Mutational analysis of a minibinder against a GNAT family acetyltransferase

The target is an acetyltransferase (GNAT) family protein from Nocardiopsaceae.

Target sequence: MGSSGAAKALSAVELVRLDGGGPGVRELREEVLRHRLGPGQSRFARPAAHTLPRADADPGRTPFAVVHEGRAVGFGILDRGGYLKEVADAPEESVLLRAFYIAPHWQGRGLGRAACAALPRLAGAVAPGATAVLLTVNRENHVARRAYLASGFADTGRVYSGGDAGPQDVLVRAVPDRRRARPGAEEGADRRGRVWSSGPPEAGAGTVPAGRGRTRSTEDEERSL

Starting minibinder: MKKLIEKIGLNKKELEEIESMIKEGKDREGVFDKLMDIFFDKAEESGKFDKKKLKYLVKLFKQ

This is the structural model for those sequences.
């Protein structure tokens, strides 16, 4: 059954922008504002109640809900600014994923991996010309790091140390470059890493997905992919 | 950055944290992220959230 719970659920995630006035956006915003992250008091993860208002105040930040079966099961922010200059080879062609999490009740079901697979399309929509999505993850958070790598991110080899959360590995996921699909299709273009080909960048400061309010991405750690 | 620090109203401990980050050479974005953490922590403690002030602080930082 392609729509059996596990396999179909992995493919049935939408990323819905929360900065617009589309149908259901108000309800989704209310849902993410009610998210409660794990009870651990030393957690670095910050819920949408803290990060969504900051995104609302910053035109360079596009908040989104991870939607599964009509419900906001997660949240994240695509940042067109921030510390991209510190971690990206081409900051103007990159976006930074921040504040990303799957709410605890929904973890362990592949929804984080499905959300990561949907990121390139959202990145292209919020930042035309984007060829890469970047994030940072605390290098001691081996579980989250492995989960991002299993979800289509690659290790750039760069380390970001700009914030107060210690060193973080910079990971990248390619956004297919529609401009490179040339008319007449000379297929000589290198398909691997055409967006990301060299040079480790410096790690980004205080990245929310891994370095600050969300250093323990419970979606990836508890799922164990 | 100086105006941002003044507008947030840091106590002595918070100011020492920010000054320490600057002394360590943390980048401007990292310092601002910490300042925003403090801003939101204060809003949560007081039960009062000033959306207009937040927007002003973000604009001031991005100049």
């Amino acid at each position: 059954m392609g729509s059996s719970g596990a396999a179909k659920a992995l493919s049935a995630v939408e990323l819905v922008r929360l900065d617009g006035g589309g149908p259901g956006v108000r309800e989704l915003r209310e849902e993410v504002l009610r998210h409660r992250l794990g009870p651990g008091q030393s957690r670095f993860a910050r819920p949408a109640a803290h990060t969504l208002p900051r995104a609302d105040a910053d035109p360079g930040r596009t908040p989104f809900a991870v939607v599964h079966e009509g419900r906001a099961v997660g949240f994240g922010i695509l940042d067109r600014g921030g510390y991209l200059k510190e971690v990206a080879d081409a900051p103007e062609e990159s976006v930074l994923l921040r504040a990303f999490y799957i709410a605890p009740h929904w973890q362990g079901r592949g929804l984080g991996r499905a959300a990561c697979a949907a990121l390139p399309r959202l990145a292209g929509a919020v930042a035309p010309g984007a060829t890469a999505v970047l994030l940072t993850v605390n290098r001691e958070n081996h579980v989250a790091r492995r989960a991002y790598l299993a979800s289509g991110f690659a290790d750039t080899g760069r380390v970001y140390s700009g914030g107060d959360a210690g060193p973080q590995d910079v990971l990248v996921r390619a956004v297919p470059d529609r401009r490179r699909a040339r008319p007449g299709a000379e297929e000589g273009a290198d398909r691997r890493g055409r967006v990301w080909s060299s040079g480790p960048p410096e790690a980004g400061a205080g990245t929310v997905p891994a370095g600050r309010g969300r250093t323990r991405s419970t979606e990836d750690e508890e799922r164990s992919l | 950055m100086k105006k941002l620090i003044e507008k947030i109203g840091l106590n002595k401990k918070e100011l020492e944290e920010i000054e320490s980050m600057i002394k360590e050479g943390k980048d401007r974005e990292g310092v601002f992220d910490k300042l925003m953490d403090i801003f939101f922590d204060k809003a949560e403690e007081s039960g009062k959230f000033d959306k207009k002030k937040l927007k002003y602080l973000v604009k001031l930082f991005k100049q």

All structures here are computed, and every effect on binding is predicted from them rather than measured.

The first design is M36->Y/F40->Q. Both positions lie in binder helix 3, where M36 rests against target R54 and F40 against target P53 and R54. Modelling indicates greatly impaired binding, and the starting sequence remains the incumbent. No reliable pose is obtained. Tyrosine may crowd the site and glutamine may cover the proline poorly, but the two effects cannot be separated.

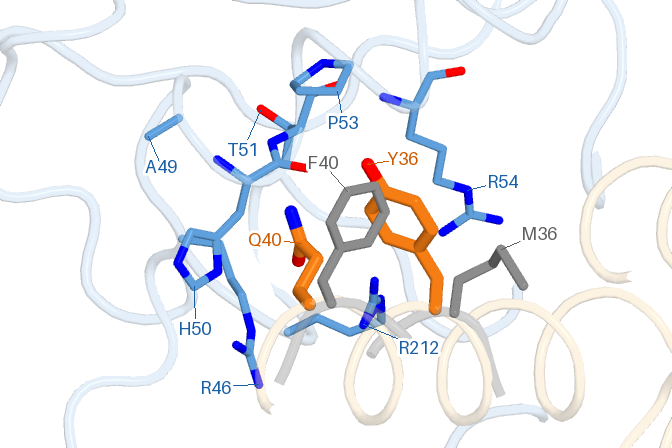
M36->Y/F40->Q laid onto the incumbent's pose near target H50, P53 and R54, with old side chains gray, new ones orange and target residues blue. Only one of the repeated predictions is pictured each time, with dashes for its possible hydrogen bonds; some don't hold up in repeat predictions, and the text doesn't count them.

The next design, K62->M, replaces a lysine in binder helix 4 that forms a salt bridge with target D58. This variant is predicted to bind much more weakly than the incumbent. The model cannot place it with confidence. Methionine keeps a long, flexible chain but has no charge, which suggests that the ion pair helps anchor this helix.

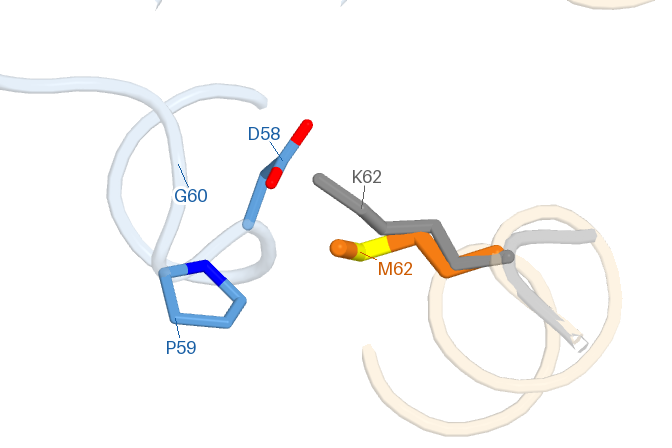
K62->M beside target D58, P59 and G60.

E29->M/D37->Y/F40->L alters binder helix 3, where E29 lies against target G82 and Y83, D37 pairs with target R46 and R212, and F40 covers target P53 and R54. With these mutations in the sequence, affinity is expected to be far lower. The docking is uncertain. Removing acids from a helix that faces arginines is a plausible cause, although leucine at position 40 may contribute.

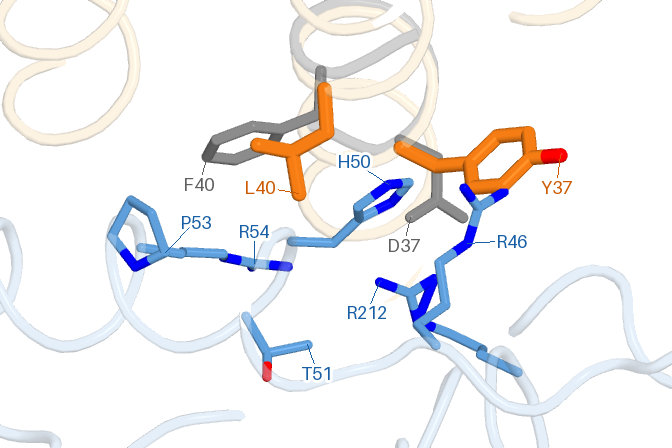
D37->Y/F40->L laid onto the incumbent's pose near target R46, P53, R54 and R212.

In D33->L/L54->F, the binder gives up a helix 3 aspartate that bridges target R54 and R98, and a helix 4 leucine that contacts target P53 and A57. Modelled with the target, the variant appears to be a much weaker binder. No dependable complex emerges. Leucine cannot balance the arginines' charge, and phenylalanine may be too bulky for its site; either could explain the loss.

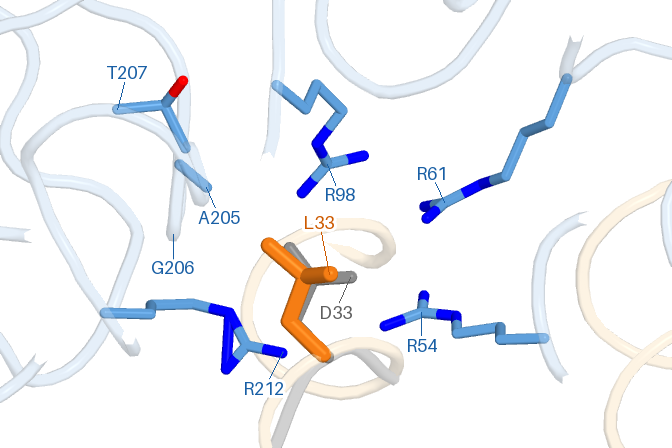
D33->L laid onto the incumbent's pose among target R54, R61 and R98.

The binder is next modified through D27->N/D33->P/K34->R. Its loop residue D27 hydrogen-bonds to target Y160 and sits near the like-charged target E86, while D33 pairs with target R54 and R98, and K34 with target D164. Predicted affinity falls sharply, and the pose is unresolved. Proline is a natural suspect, since it removes the acid and tends to disrupt helices, but it is not tested alone.

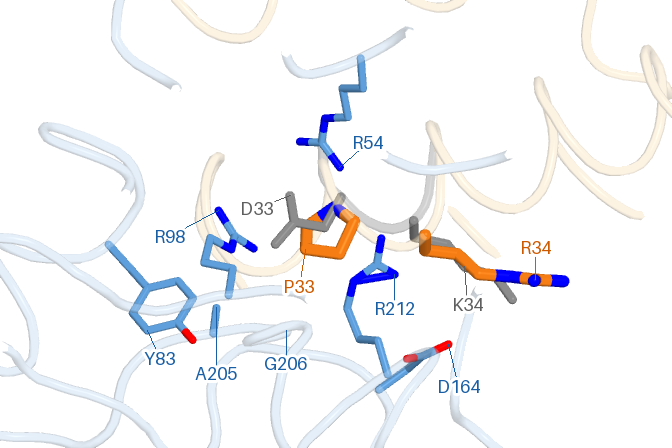
D33->P/K34->R laid onto the incumbent's pose near target R54, R98 and D164.

F49->Y/V58->M/K62->H changes a binder loop residue touching target P53, a helix 4 valine touching target A57 and D58, and the lysine paired with that same aspartate. The model points to impaired binding. It offers no trustworthy arrangement of the chains. Histidine is mostly neutral at physiological pH, so the result is consistent with a need for positive charge at position 62, though the other mutations may also matter.

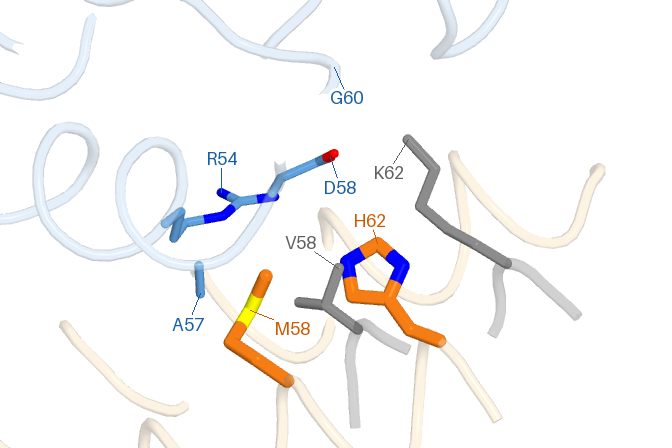
V58->M/K62->H near target R54, A57 and D58.

K26->T shortens a binder loop lysine that lies along target G162 and hydrogen-bonds to the backbone of target S161 and G163. The variant is predicted to bind more weakly than the incumbent, which is still the starting sequence. Its placement is doubtful. Threonine probably lacks the reach to engage this glycine-rich loop, which offers mainly backbone atoms as partners.

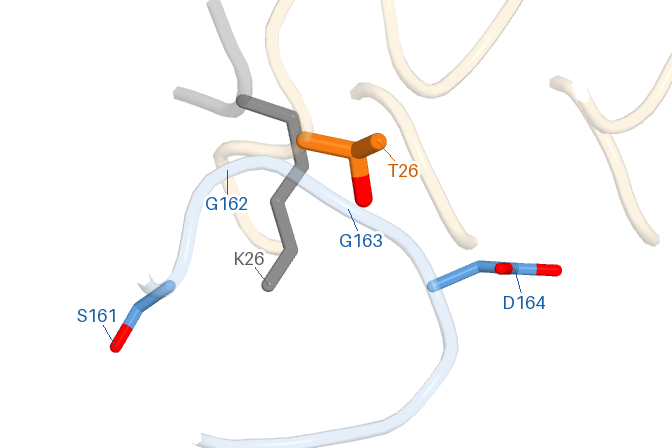
K26->T beside target S161, G162, G163 and D164.

In K7->I/K13->E/E44->L, the lysines of binder helices 1 and 2 have no persistent target contact, whereas E44 in helix 3 hydrogen-bonds to target H50. Once these mutations are present, affinity is predicted to be higher, and the design becomes the incumbent. Binder I7 and E13 remain off the interface, and L44 meets target L225. The pose shifts, and binder D33 gains a salt bridge with target R61. Nonpolar packing and better charge pairing may both help, but no single mutation can be credited.

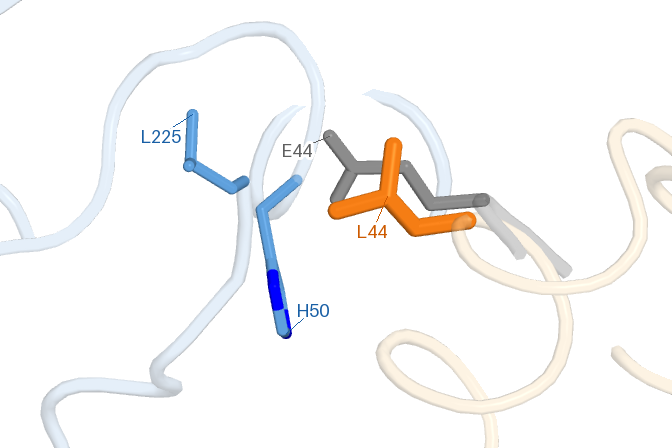
E44->L with target H50 and L225.

G30->Y/D37->N/F40->S falls within binder helix 3. G30 only grazes target Y160 and G163, D37 pairs with target R46 while lying near the like-charged D164, and F40 covers target P53 and R54. In the modelled complex this variant seems a weaker binder. Binder Y30 gains packing and hydrogen bonds at target D164, but N37 cannot form the salt bridge and S40 merely brushes target H50. In the shifted pose, binder K26 also loses its hold on target S161 and G162. These losses apparently outweigh the tyrosine's new contacts.

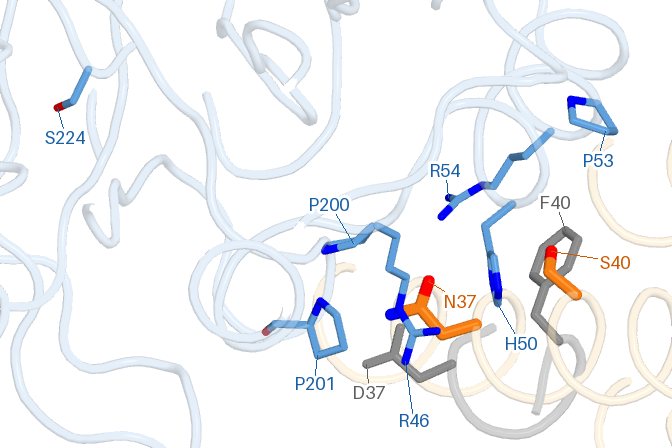
D37->N/F40->S near target R46, H50, P53 and R54.

D37->E lengthens the binder acid paired with target R46 by one methylene. Predicted affinity drops steeply. Binder E37 keeps the salt bridge and stays near target D164, while the pose moves and binder D27 no longer rests on target E86. The contacts do not explain so large a loss. Since tyrosine and asparagine also appear in poorer designs, the site may require both the charge and the short reach of aspartate.

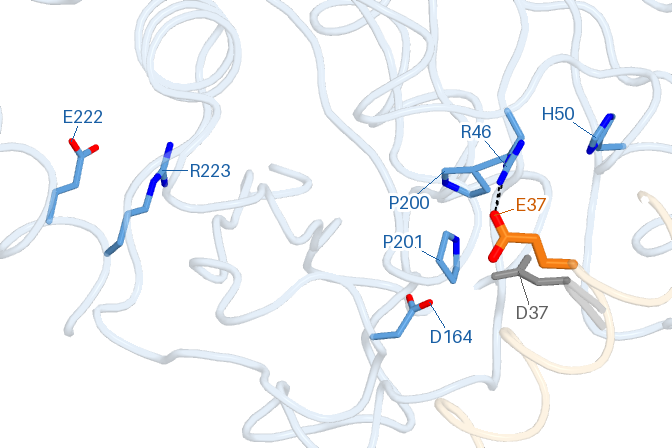
D37->E with target R46, H50 and D164.

F40->M replaces the binder ring lying over target P53 and R54 with a flexible, unbranched chain. The model reports greatly improved binding, and this design becomes the incumbent. Binder M40 settles against target H50 and P53. As the pose adjusts, binder D41 hydrogen-bonds to that histidine and L44 packs against it, although some contacts with target R54 and A57 lapse. Methionine probably conforms to this helical surface better than a rigid ring, letting its neighbours engage.

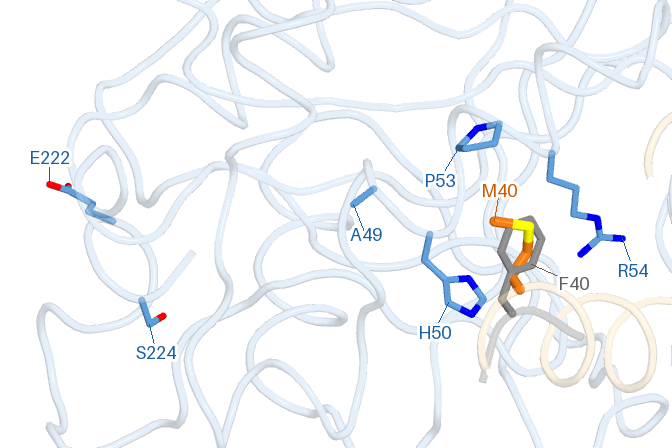
F40->M with target A49, H50, P53 and R54.

In D27->S/M40->Y/K55->Q, the outgoing binder residues are D27, against target E86 and Y160; M40, against target H50 and P53; and K55 of helix 4, against target A57. The variant is expected to bind far more weakly than the incumbent. Binder S27 hydrogen-bonds to target E86, Y160 and the G162 backbone. Binder Y40 reaches the target R54 backbone but leaves P53, binder Q55 scarcely meets target A57, and binder D41 loses its bond to target H50. Restoring a ring at position 40 may undo the fit that methionine allowed.

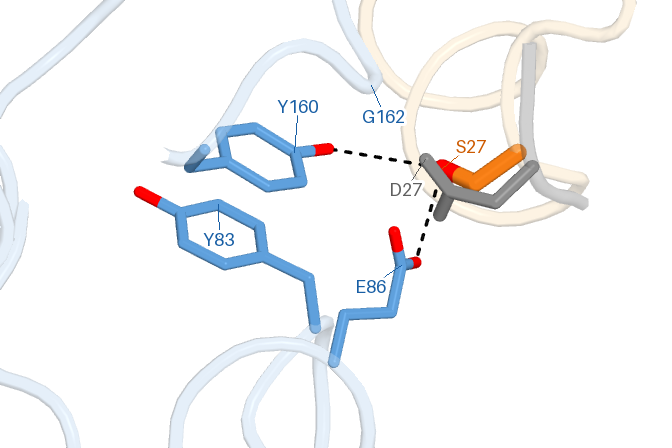
D27->S with target Y83, E86, Y160 and G162.

K34->R/M40->Q/K55->H exchanges the binder residues that pair with target D164, cover target H50 and P53, and touch target A57, respectively. With these mutations, affinity is expected to be much lower. Binder R34 keeps the salt bridge but approaches the like-charged target R46, and binder H55 still touches target A57. Binder Q40 trades nonpolar packing for a hydrogen bond to the target H50 backbone. Charge repulsion and lost packing are both plausible causes.

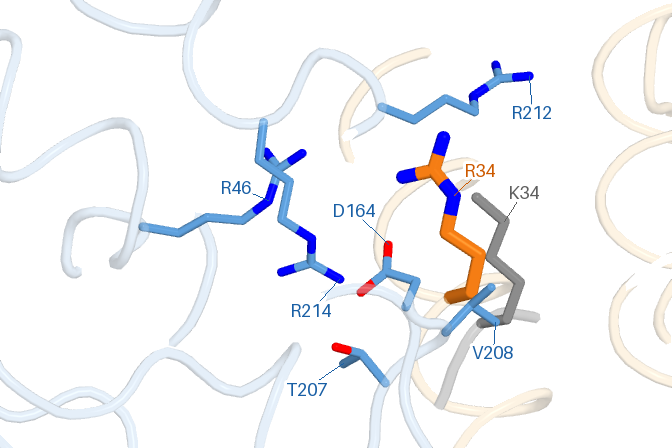
K34->R near target R46 and D164.

I8->V/L10->P/D33->E changes binder residues in helix 1 and the following loop that make no lasting target contact, together with the aspartate bridging target R54, R61 and R98. The modelled variant seems about equal to the incumbent, which is retained. Binder V8 and P10 stay clear of the target, and E33 keeps the same salt bridges. The arginine cluster can apparently accommodate either acid in this setting.

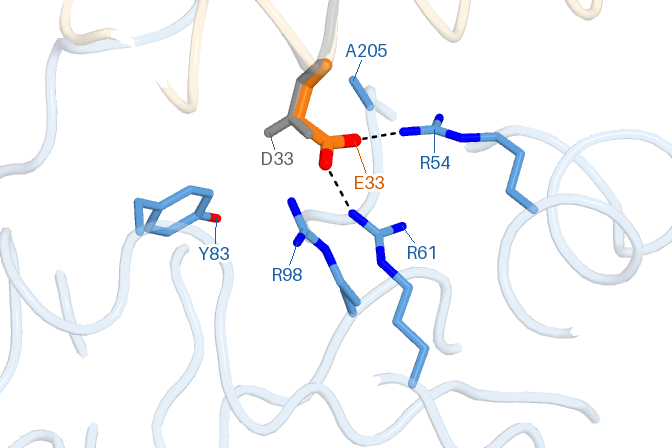
D33->E among target R54, R61 and R98.

The binder is then modified in its loops through D27->S/F49->I. D27 hydrogen-bonds to target Y160 but sits against the like-charged E86, and F49 rests on target P53. Predicted affinity rises, and the design becomes the incumbent. Binder S27 hydrogen-bonds to target E86 and makes a backbone-to-backbone bond with target G162, while binder I49 preserves the proline contact. Exchanging repulsion for a hydrogen bond is a likely benefit, although isoleucine may contribute. The earlier loss with D27->S therefore probably arose from its companion mutations.

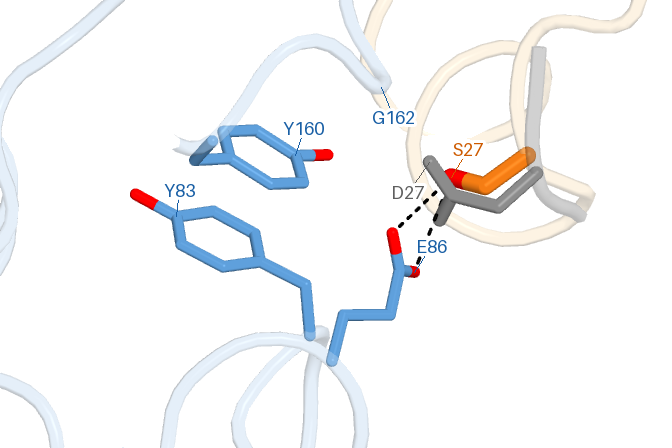
D27->S beside target E86, Y160 and G162.

D33->E/L44->Y/I49->L replaces the binder acid at the target's arginine cluster, the leucine on target H50 and the isoleucine on target P53. Modelling indicates severely impaired binding, so the incumbent stands. Binder E33 keeps its salt bridges but nears target D79, Y44 spreads over target P47, A49 and H50, and L49 stays on target P53. In the shifted pose, binder E29 approaches target E86 and binder S27 loses its backbone bond. Because glutamate at position 33 was tolerated before, the bulky tyrosine may be displacing the binder, though this is not isolated.

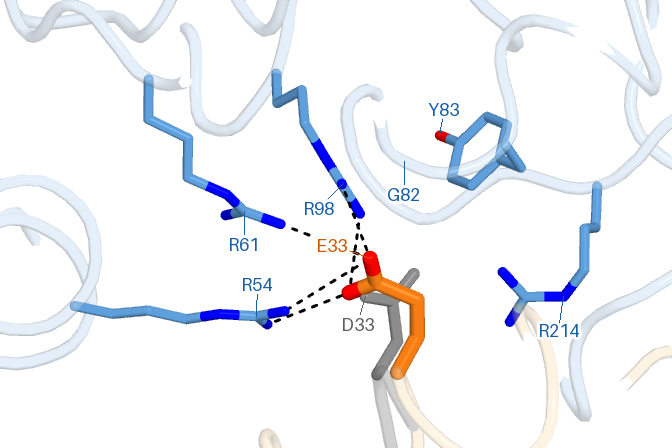
D33->E with target R54, R61, Y83 and R98.

The best design overall carries K7->I/K13->E/D27->S/F40->M/E44->L/F49->I. It has a confidently modelled interface and is predicted to bind far better than the starting sequence.

Final minibinder: MKKLIEIIGLNKEELEEIESMIKEGKSREGVFDKLMDIFMDKALESGKIDKKKLKYLVKLFKQ

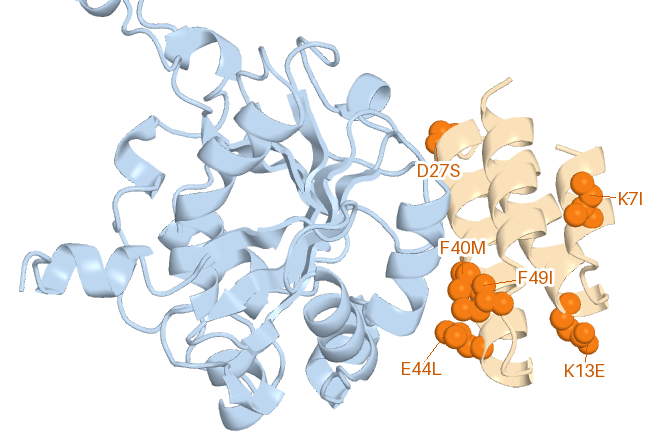
The whole final complex, with the target pale blue, the binder pale orange and side chains that differ from the start as orange spheres.

The predictions favor a binder whose helix 3 presents acids to the target's arginines: aspartate or possibly glutamate at position 33 for R54, R61 and R98, and aspartate at 37 for R46, supported by binder D41. They favor lysine at binder position 26 for the target's S161 to G163 backbone, at 62 for target D58 and, less certainly, at 34 for target D164. Over target H50 and P53, they prefer moderately sized nonpolar side chains, most clearly methionine at 40, accompanied by leucine at 44 and isoleucine at 49. A small neutral hydrogen-bond donor at binder position 27 appears to suit target E86.

The clearest changes to avoid, according to the models, are lengthening binder D37, shortening K26 and removing the charge of K62. Aromatic or polar residues at position 40 are also disfavored, as is loss of the acid at 33, although the evidence against polar residues and lost acid comes only from combined mutations.